# Nanobody variants against the flavin reductase RutF

The target is the NADH-FMN oxidoreductase RutF, of the flavin reductase (DIM6/NTAB) family, from Actinomycetes.

Target sequence: MAIPPAEFTRAMARVPGPVTVVTTIDAAGQRWGFTASSFSSLSLSPPLVLICLDKAASTYEAFATTDRFMINVLRREQSAIALRFARSGVDRFADGDVVPLERGLPGIPEALVRVACSLHQVLDGGDHSILIGRVEATHVGDGAPLIYCDRGFQRLSEDAPQPLQGVGSGSEGRSLALFRSRR

Starting nanobody (VHH), numbered sequentially along the chain: QWQLVESGGGLVQAGGSLRLSCTASGFTISTYSWGWYRQTAGNEREWVAAITVFGGANYADSVKGRFTISRDNAKNTVYLQMNSLKPEDTAVYYCAAKTAEGSIGNHGYDYWGQGTPVTVSS

Structure prediction before any mutation:
């Protein structure tokens, strides 16, 4: 039985994702970029990540043929950059906030994480391709991530992370010295 | 109120041609990316073709070389020209539009037409 499109999109809208801007530069020196929330780690050995590339996007050919790209994981304060790289028909690079960084790739200096990749593989996934990158360099900044959930930008709770240790079958889960709620 | 309406479907013999139209009302197509999908009974919708704001087009392997997607911004209409039709092309054809929000989410088209049936007889 085929799932109705509305049922699929309703379920997927509830799944939170990190907001990223994916950037590249072609052989002619033109910069390209798009916003996506499909970023995932894939493998440690080799070190691989993936992102889904919309076949209907104006950037599709640039990313389907590039040999390298950067994934810029955005901070919660960077929703305006996210929207700019989602719009068609505008100069996405006009604001000067994307500059050459790791491996000479266009990058966002204040991003939460930058992941510089060489192209590993492009796989067919229906109306998207899966762009798989081999990680060549990273930068980890400070701050909190921008999240996409319920068809909008969201933020993580400011509560302290709950430790994974101590969630077993015993009362030892009650010694929550790591639950500090006041940072 | 937005609406997408497909037309141009029908019965055609194998090897024949049809041109589908998808007309938008209630919004302007010039800032959106567009796709055509098709569906047979009991199966998931299958992506067929997409066109960008700038006119770049991409196709599923099963239709490449036979189908052409185009747009006319002045008429607020997207077309699918289907040539060298095969019985396997028999389906209900839907057009869909992807907004900026849908692009961020990567998995959702929120604007769909009602569908137009195409039957290709052998």
């Amino acid at each position: 039985m085929a799932i109705p499109p509305a049922e699929f999109t309703r379920a997927m809208a509830r799944v939170p994702g990190p907001v990223t801007v994916v950037t590249t530069i072609d052989a002619a020196g033109q910069r390209w970029g798009f916003t996506a929330s499909s970023f995932s780690s894939l493998s440690l050995s080799p070190p691989l990540v993936l992102i889904c590339l919309d076949k209907a996007a104006s950037t599709y050919e640039a990313f389907a043929t590039t040999d390298r790209f950067m994934i810029n994981v955005l901070r919660r304060e960077q929703s305006a950059i996210a929207l700019r790289f989602a719009r068609s028909g505008v100069d996405r690079f006009a604001d000067g906030d994307v500059v050459p960084l790791e491996r000479g790739l266009p990058g966002i200096p204040e991003a939460l994480v930058r992941v510089a990749c060489s192209l590993h593989q492009v796989l067919d996934g229906g109306d998207h391709s899966i762009l798989i990158g081999r990680v060549e360099a990273t930068h980890v900044g400070d701050g909190a991530p921008l999240i996409y959930c319920d068809r909008g930008f969201q933020r993580l709770s400011e509560d302290a992370p709950q430790p994974l240790q101590g969630v077993g079958s015993g009362s030892e889960g009650r010694s929550l010295a790591l639950f500090r709620s006041r940072r | 109120q937005w609406q997408l309406v497909e037309s141009g479907g029908g019965l055609v013999q194998a090897g024949g041609s049809l041109r589908l139209s998808c007309t938008a009302s209630g919004f302007t197509i010039s800032t959106y990316s567009w796709g055509w999908y098709r569906q047979t009974a009991g199966n998931e919708r299958e992506w067929v073709a997409a066109i960008t704001v700038f006119g770049g087009a991409n196709y599923a392997d099963s239709v490449k070389g036979r189908f052409t997607i185009s747009r006319d911004n002045a008429k607020n209409t997207v077309y699918l020209q289907m040539n060298s039709l095969k019985p396997e092309d028999t389906a209900v054809y839907y057009c869909a539009a992807k907004t900026a929000e849908g692009s961020i989410g990567n998995h959702g088209y929120d604007y769909w037409g009602q569908g137009t049936p195409v039957t290709v007889s052998s």

All structures and binding outcomes here are computed estimates, and none has been measured.

## CDR2 and CDR3 near target Ala56 and Ala86

The first variant, N58R/I104F, ranks far lower than the start, which remains the working design. In the starting binder, Asn58 of CDR2 hydrogen-bonds to the backbone of target Lys55 and rests against target Tyr60. Ile104 of CDR3 sits among target Thr35, Ala86, Tyr148 and Phe153, with its backbone hydrogen-bonded to target Ser37. The variant cannot be placed reliably on the target, so its contacts are unknown. A rigid phenyl ring may not fit where isoleucine does, or the long, positive arginine may sit badly beside target Lys55, but neither swap is tested alone.

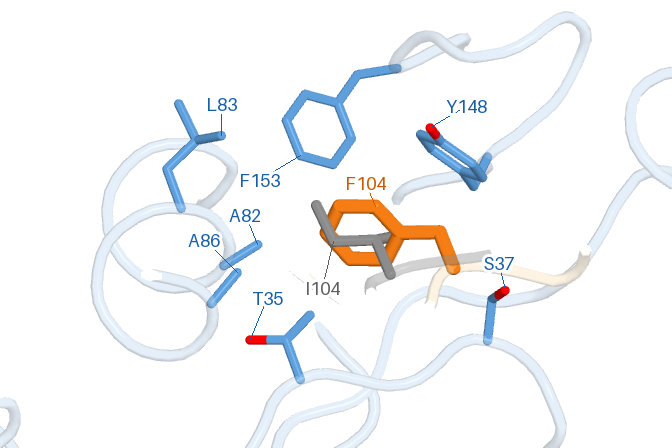
I104F among target Thr35, Ser37, Ala86, Tyr148 and Phe153, with the old side chain in gray, the new one in orange and target residues in blue. The close-ups each come from a single predicted structure, whose polar contacts are dashed; the discussion ignores those that don't recur across predictions.

With A100K in CDR3, the ranking is about the same, and the swap is not kept. Binder Ala100 lies against target Ala86, which the lysine only grazes. The backbone of binder Ile104 also loses its hydrogen bonds to target Ser37. The contacts do not explain why these losses cost so little.

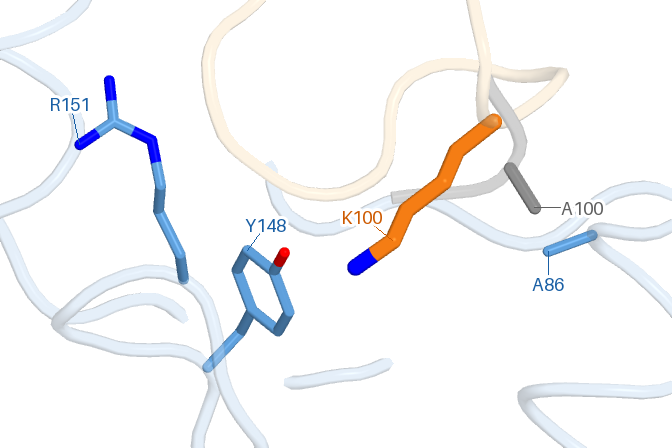
A100K beside target Ala86, Tyr148 and Arg151.

A50Q, in CDR2, makes a far poorer predicted binder and is dropped. Binder Ala50 meets target Ala56, a close contact between small nonpolar side chains. The glutamine variant gives no dependable model of the complex. Its longer, polar side chain probably cannot fit in a space that suits a methyl group.

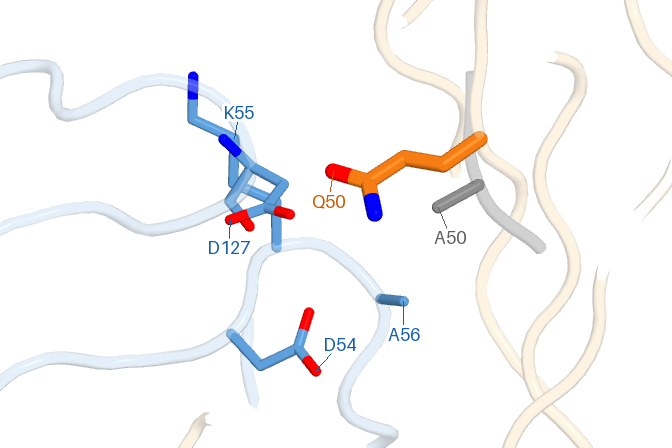
A50Q with target Asp54, Lys55, Ala56 and Asp127.

At the next CDR2 position, I51W ranks far lower, so isoleucine stays. Binder Ile51 hardly reaches target Ala56, and the tryptophan variant has no trustworthy placement. Losing so slight a contact is unlikely to explain the drop. This position usually points into the nanobody's own core, where a bulky indole could distort the strand that presents its neighbours to the target.

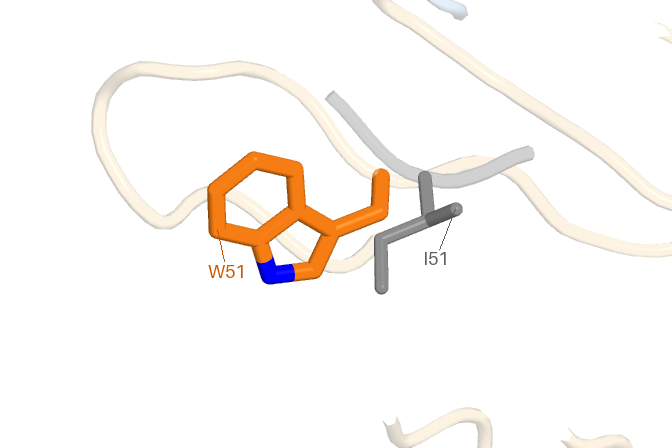
I51W, with no target residue close enough to be drawn.

T52S, also in CDR2, is a better predicted binder and becomes the working design. Binder Thr52 touches target Ala57 and Ser58, whereas serine keeps only the contact with Ser58, so added contact does not account for the gain. Serine retains the hydroxyl and sheds a methyl group, which may let CDR2 settle more easily against this target loop.

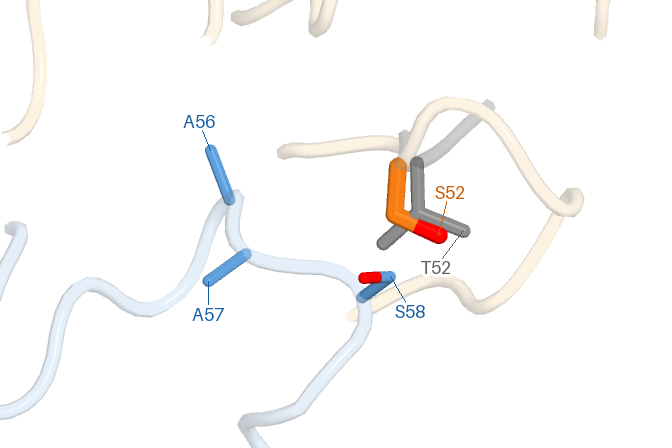
T52S beside target Ala56, Ala57 and Ser58.

## The target's N-terminal helix and the CDR2 loop

The pair W34F/H107F ranks far higher than the working design, and both swaps are carried forward. In CDR3, binder His107 contacts target Met12, while Phe107 reaches target Phe8 and His128 as well. In CDR1, Trp34 has no consistent contact with the target, and Phe34 only brushes target Ala56. Elsewhere, binder Glu101 gains a backbone-to-backbone hydrogen bond with target Ala86. Binder Ser33 loses its hydrogen bond to the backbone of target Ala56, and binder Asn106 loses its packing against target Ser38 and a hydrogen bond to target His128.

A nonpolar ring plausibly suits the greasy helix face formed by target Phe8 and Met12 better than a polar imidazole does. The swaps arrive together, however, and a change in the nanobody's internal packing at position 34 could also contribute.

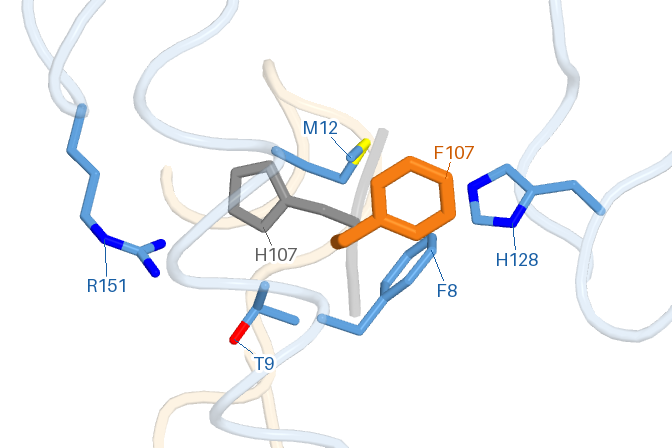
H107F with target Phe8, Thr9, Met12, His128 and Arg151.

Back in CDR2, I51M is a far poorer predicted binder and is set aside. Methionine, like isoleucine, makes only glancing contact with target Ala56. The losses appear in CDR3: binder Ser103 no longer hydrogen-bonds to target Asp54, and binder Ile104 gives up its backbone-to-backbone bond with target Ser37 and its contact with target Ala86. Since both bulky tryptophan and flexible methionine fare badly, the branched shape of Ile51 may support the fold that positions the binding loops.

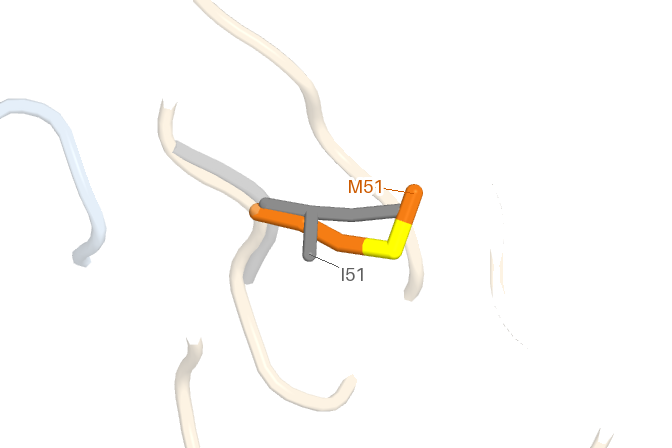
I51M, with no target residue near enough to appear.

Swapping a CDR2 ring for an acid, F54D, gives a better predicted binder, which becomes the working design. Binder Phe54 lies against target Ser58 and Gly89, while the aspartate scarcely touches Ser58. Binder Ser52 gains contact with target Ala57, and binder Glu101 loses its backbone bond with target Ala86. The aspartate forms no salt bridge, so the benefit may come from placing a small, easily hydrated group at the rim of the interface and letting Ser52 move closer.

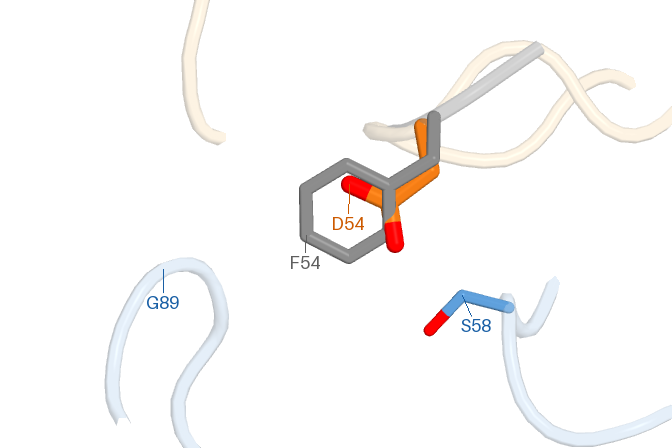
F54D near target Ser58 and Gly89.

## CDR3 along target Ser37 and Ser38

I104E ranks lower, and the working design keeps its isoleucine. Binder Ile104 fits against target Thr35, Ala86 and Tyr148 while its backbone bonds to target Ser37. Glutamate trades all of this for a contact with target Ala36. Binder Asn106 also loses a hydrogen bond to target Ser38, and binder Ser52 parts from target Ala57. Burying a carboxylate in a largely nonpolar site is costly, which may push this stretch of CDR3 out of position.

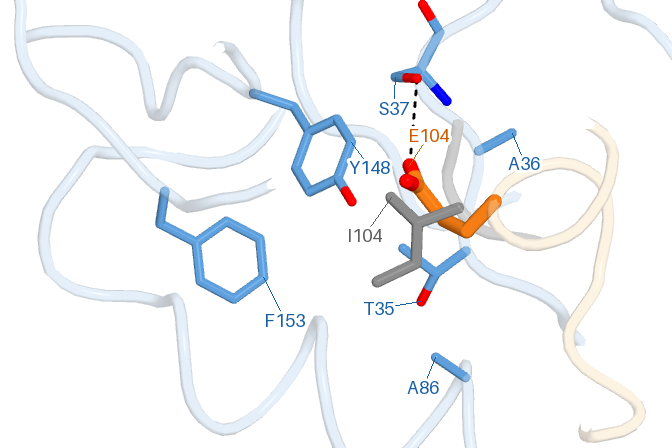
I104E among target Thr35, Ala36, Ser37, Ala86, Tyr148 and Phe153.

The variant S33I/N106K ranks far lower, and neither swap is retained. In CDR1, isoleucine touches target Ala56 just as Ser33 does. In CDR3, Asn106 hydrogen-bonds to target Ser38 and, through its backbone, to target His128, whereas lysine merely rests against Ser38. The contact between binder Ser52 and target Ala57 also disappears. The cause could be a poorly accommodated charge at position 106, extra bulk at position 33, or both.

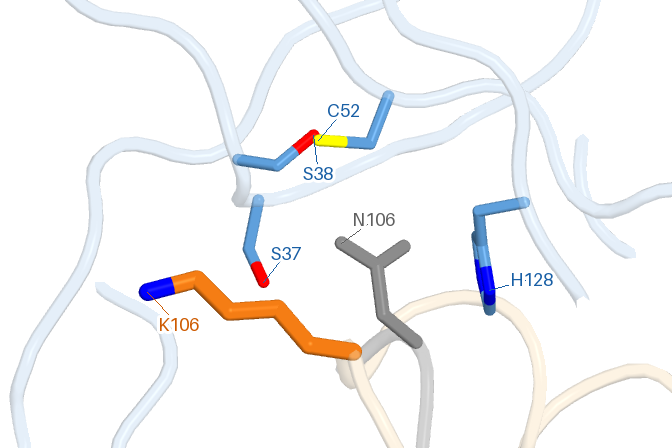
N106K with target Ser37, Ser38, Cys52 and His128.

## The target loop from Lys55 to Ser58

S52Y yields a far poorer predicted binder and is discarded. Binder Ser52 nestles against target Ala57 and Ser58, and with tyrosine there the complex cannot be modelled with confidence. Both side chains carry a hydroxyl, so size is the likelier problem, in keeping with serine's advantage over threonine.

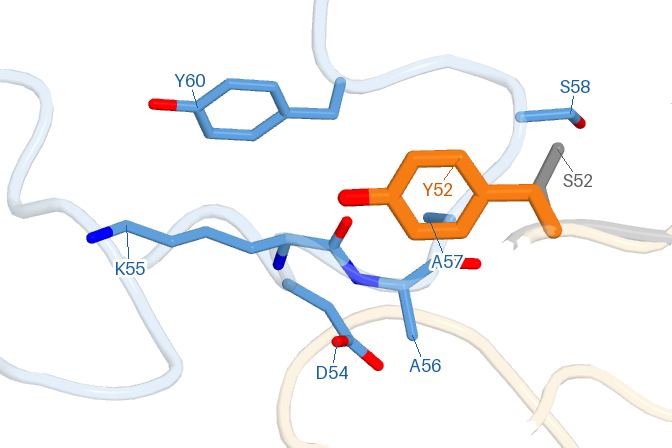
S52Y laid onto the earlier design's pose, with target Lys55, Ala56, Ala57, Ser58 and Tyr60.

With A50E, the design ranks far lower, so alanine stays. The working design holds binder Ala50 against target Ala56, while the variant has no reliable bound arrangement. Repulsion from nearby target Asp54 and Asp127 is possible. Neutral glutamine also ranks far lower here, though, so a long polar side chain in a tight space is the simpler explanation.

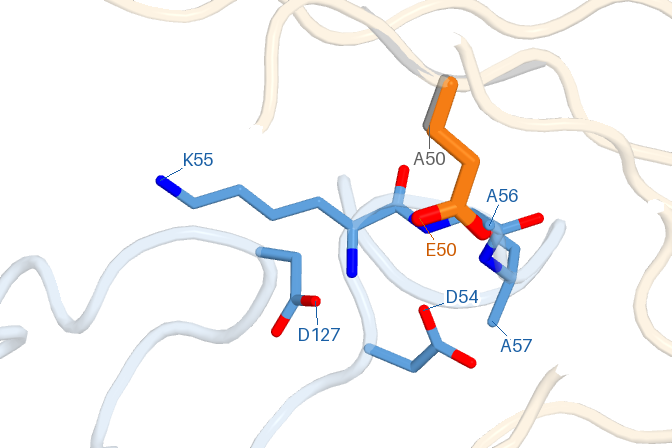
A50E laid onto the earlier design's pose, with target Asp54, Lys55, Ala56, Ala57 and Asp127.

S52F is a far poorer predicted binder, leaving the working design as it is. No convincing model shows what becomes of the contacts that binder Ser52 makes with target Ala57 and Ser58. Aromatic rings with and without a hydroxyl now give the same result, which suggests that this part of CDR2 lies too close to the target to admit one.

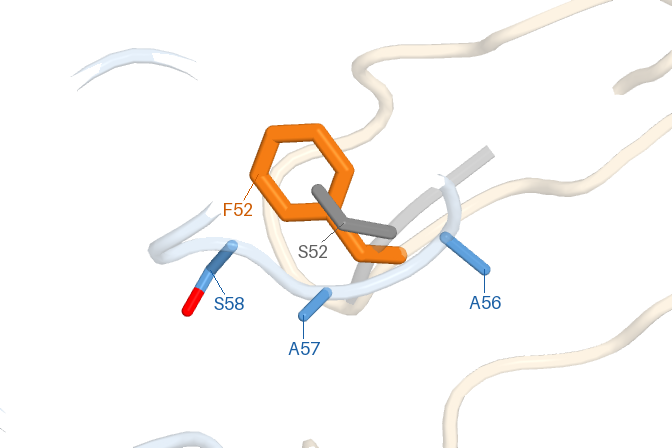
S52F beside target Ala56, Ala57 and Ser58.

Combining CDR1 and CDR2 swaps, S33P/D54E ranks lower and is not carried forward. Proline keeps the contact that binder Ser33 makes with target Ala56, and glutamate, like binder Asp54, only skims target Ser58. Binder Ile104 gains contact with target Phe153, while binder Ser52 loses target Ala57. Proline's backbone restraint or the longer acid might shift the loops, but the contacts explain little and do not separate the swaps.

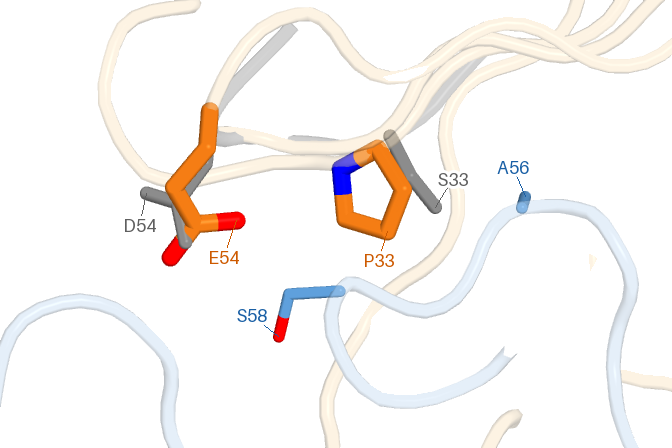
S33P/D54E with target Ala56 and Ser58.

## CDR3 near target Cys52 and His128

N106L leaves the ranking essentially unchanged, and the working design retains asparagine. Binder Asn106 hydrogen-bonds to target Ser38 and His128, while leucine instead packs among target Ser38, Cys52 and His128. Binder Glu101 also regains its backbone bond with target Ala86. The new contacts appear to offset the lost ones, so the missing hydrogen bonds alone probably do not explain the result for S33I/N106K.

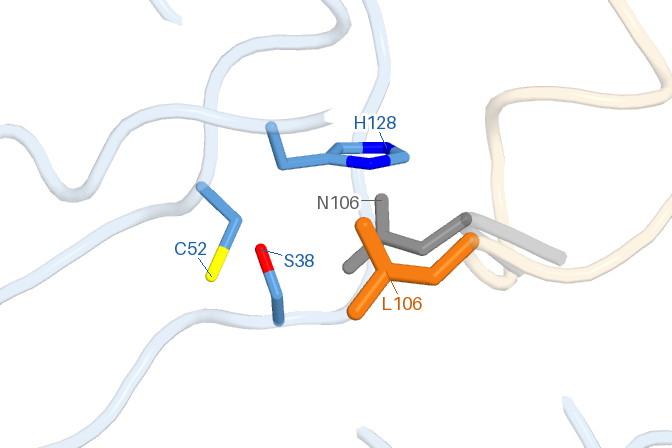
N106L among target Ser38, Cys52 and His128.

## The whole interface

The best design overall carries W34F/T52S/F54D/H107F. It ranks far higher than the start, and its interface is predicted with confidence.

Final sequence: QWQLVESGGGLVQAGGSLRLSCTASGFTISTYSFGWYRQTAGNEREWVAAISVDGGANYADSVKGRFTISRDNAKNTVYLQMNSLKPEDTAVYYCAAKTAEGSIGNFGYDYWGQGTPVTVSS

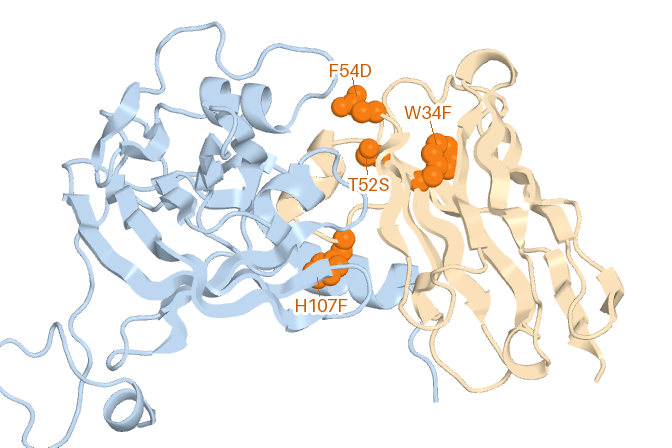
The whole final complex, with the target in pale blue, the binder in pale orange and the side chains that differ from the start as orange spheres.

In CDR3, the predictions favor nonpolar side chains matched to the target's nonpolar patches. Binder Ile104 fills the site lined by target Thr35, Ala86 and Tyr148, with its backbone bonded to target Ser37. Binder Phe107, favored together with Phe34, covers target Phe8, Thr9 and Met12. Binder position 106 accepts asparagine or leucine, and position 100 accepts alanine or lysine in the starting design.

Along the target loop from Lys55 to Ser58, the predictions favor small CDR2 side chains: alanine at 50, serine at 52 and aspartate over phenylalanine at 54, with Ile51 probably supporting them from behind. Binder Ser33 and Asn58 also meet this loop, though neither is varied alone.

Other modelled contacts are present in both the starting and final designs but go untested. Binder Lys98 forms a salt bridge with target Asp54, and binder Val53 touches target Ser88. In the binder's framework, Tyr37 hydrogen-bonds to target Asp127, Trp47 lies over target Lys55, Gly126 and Asp127, and Arg45 and Trp112 meet target Pro5.

The predictions disfavor long polar side chains at binder position 50, aromatic rings at 52, tryptophan or methionine at 51, and glutamate at 104. N58R/I104F, S33I/N106K and S33P/D54E are disfavored as pairs, with each swap's share unknown.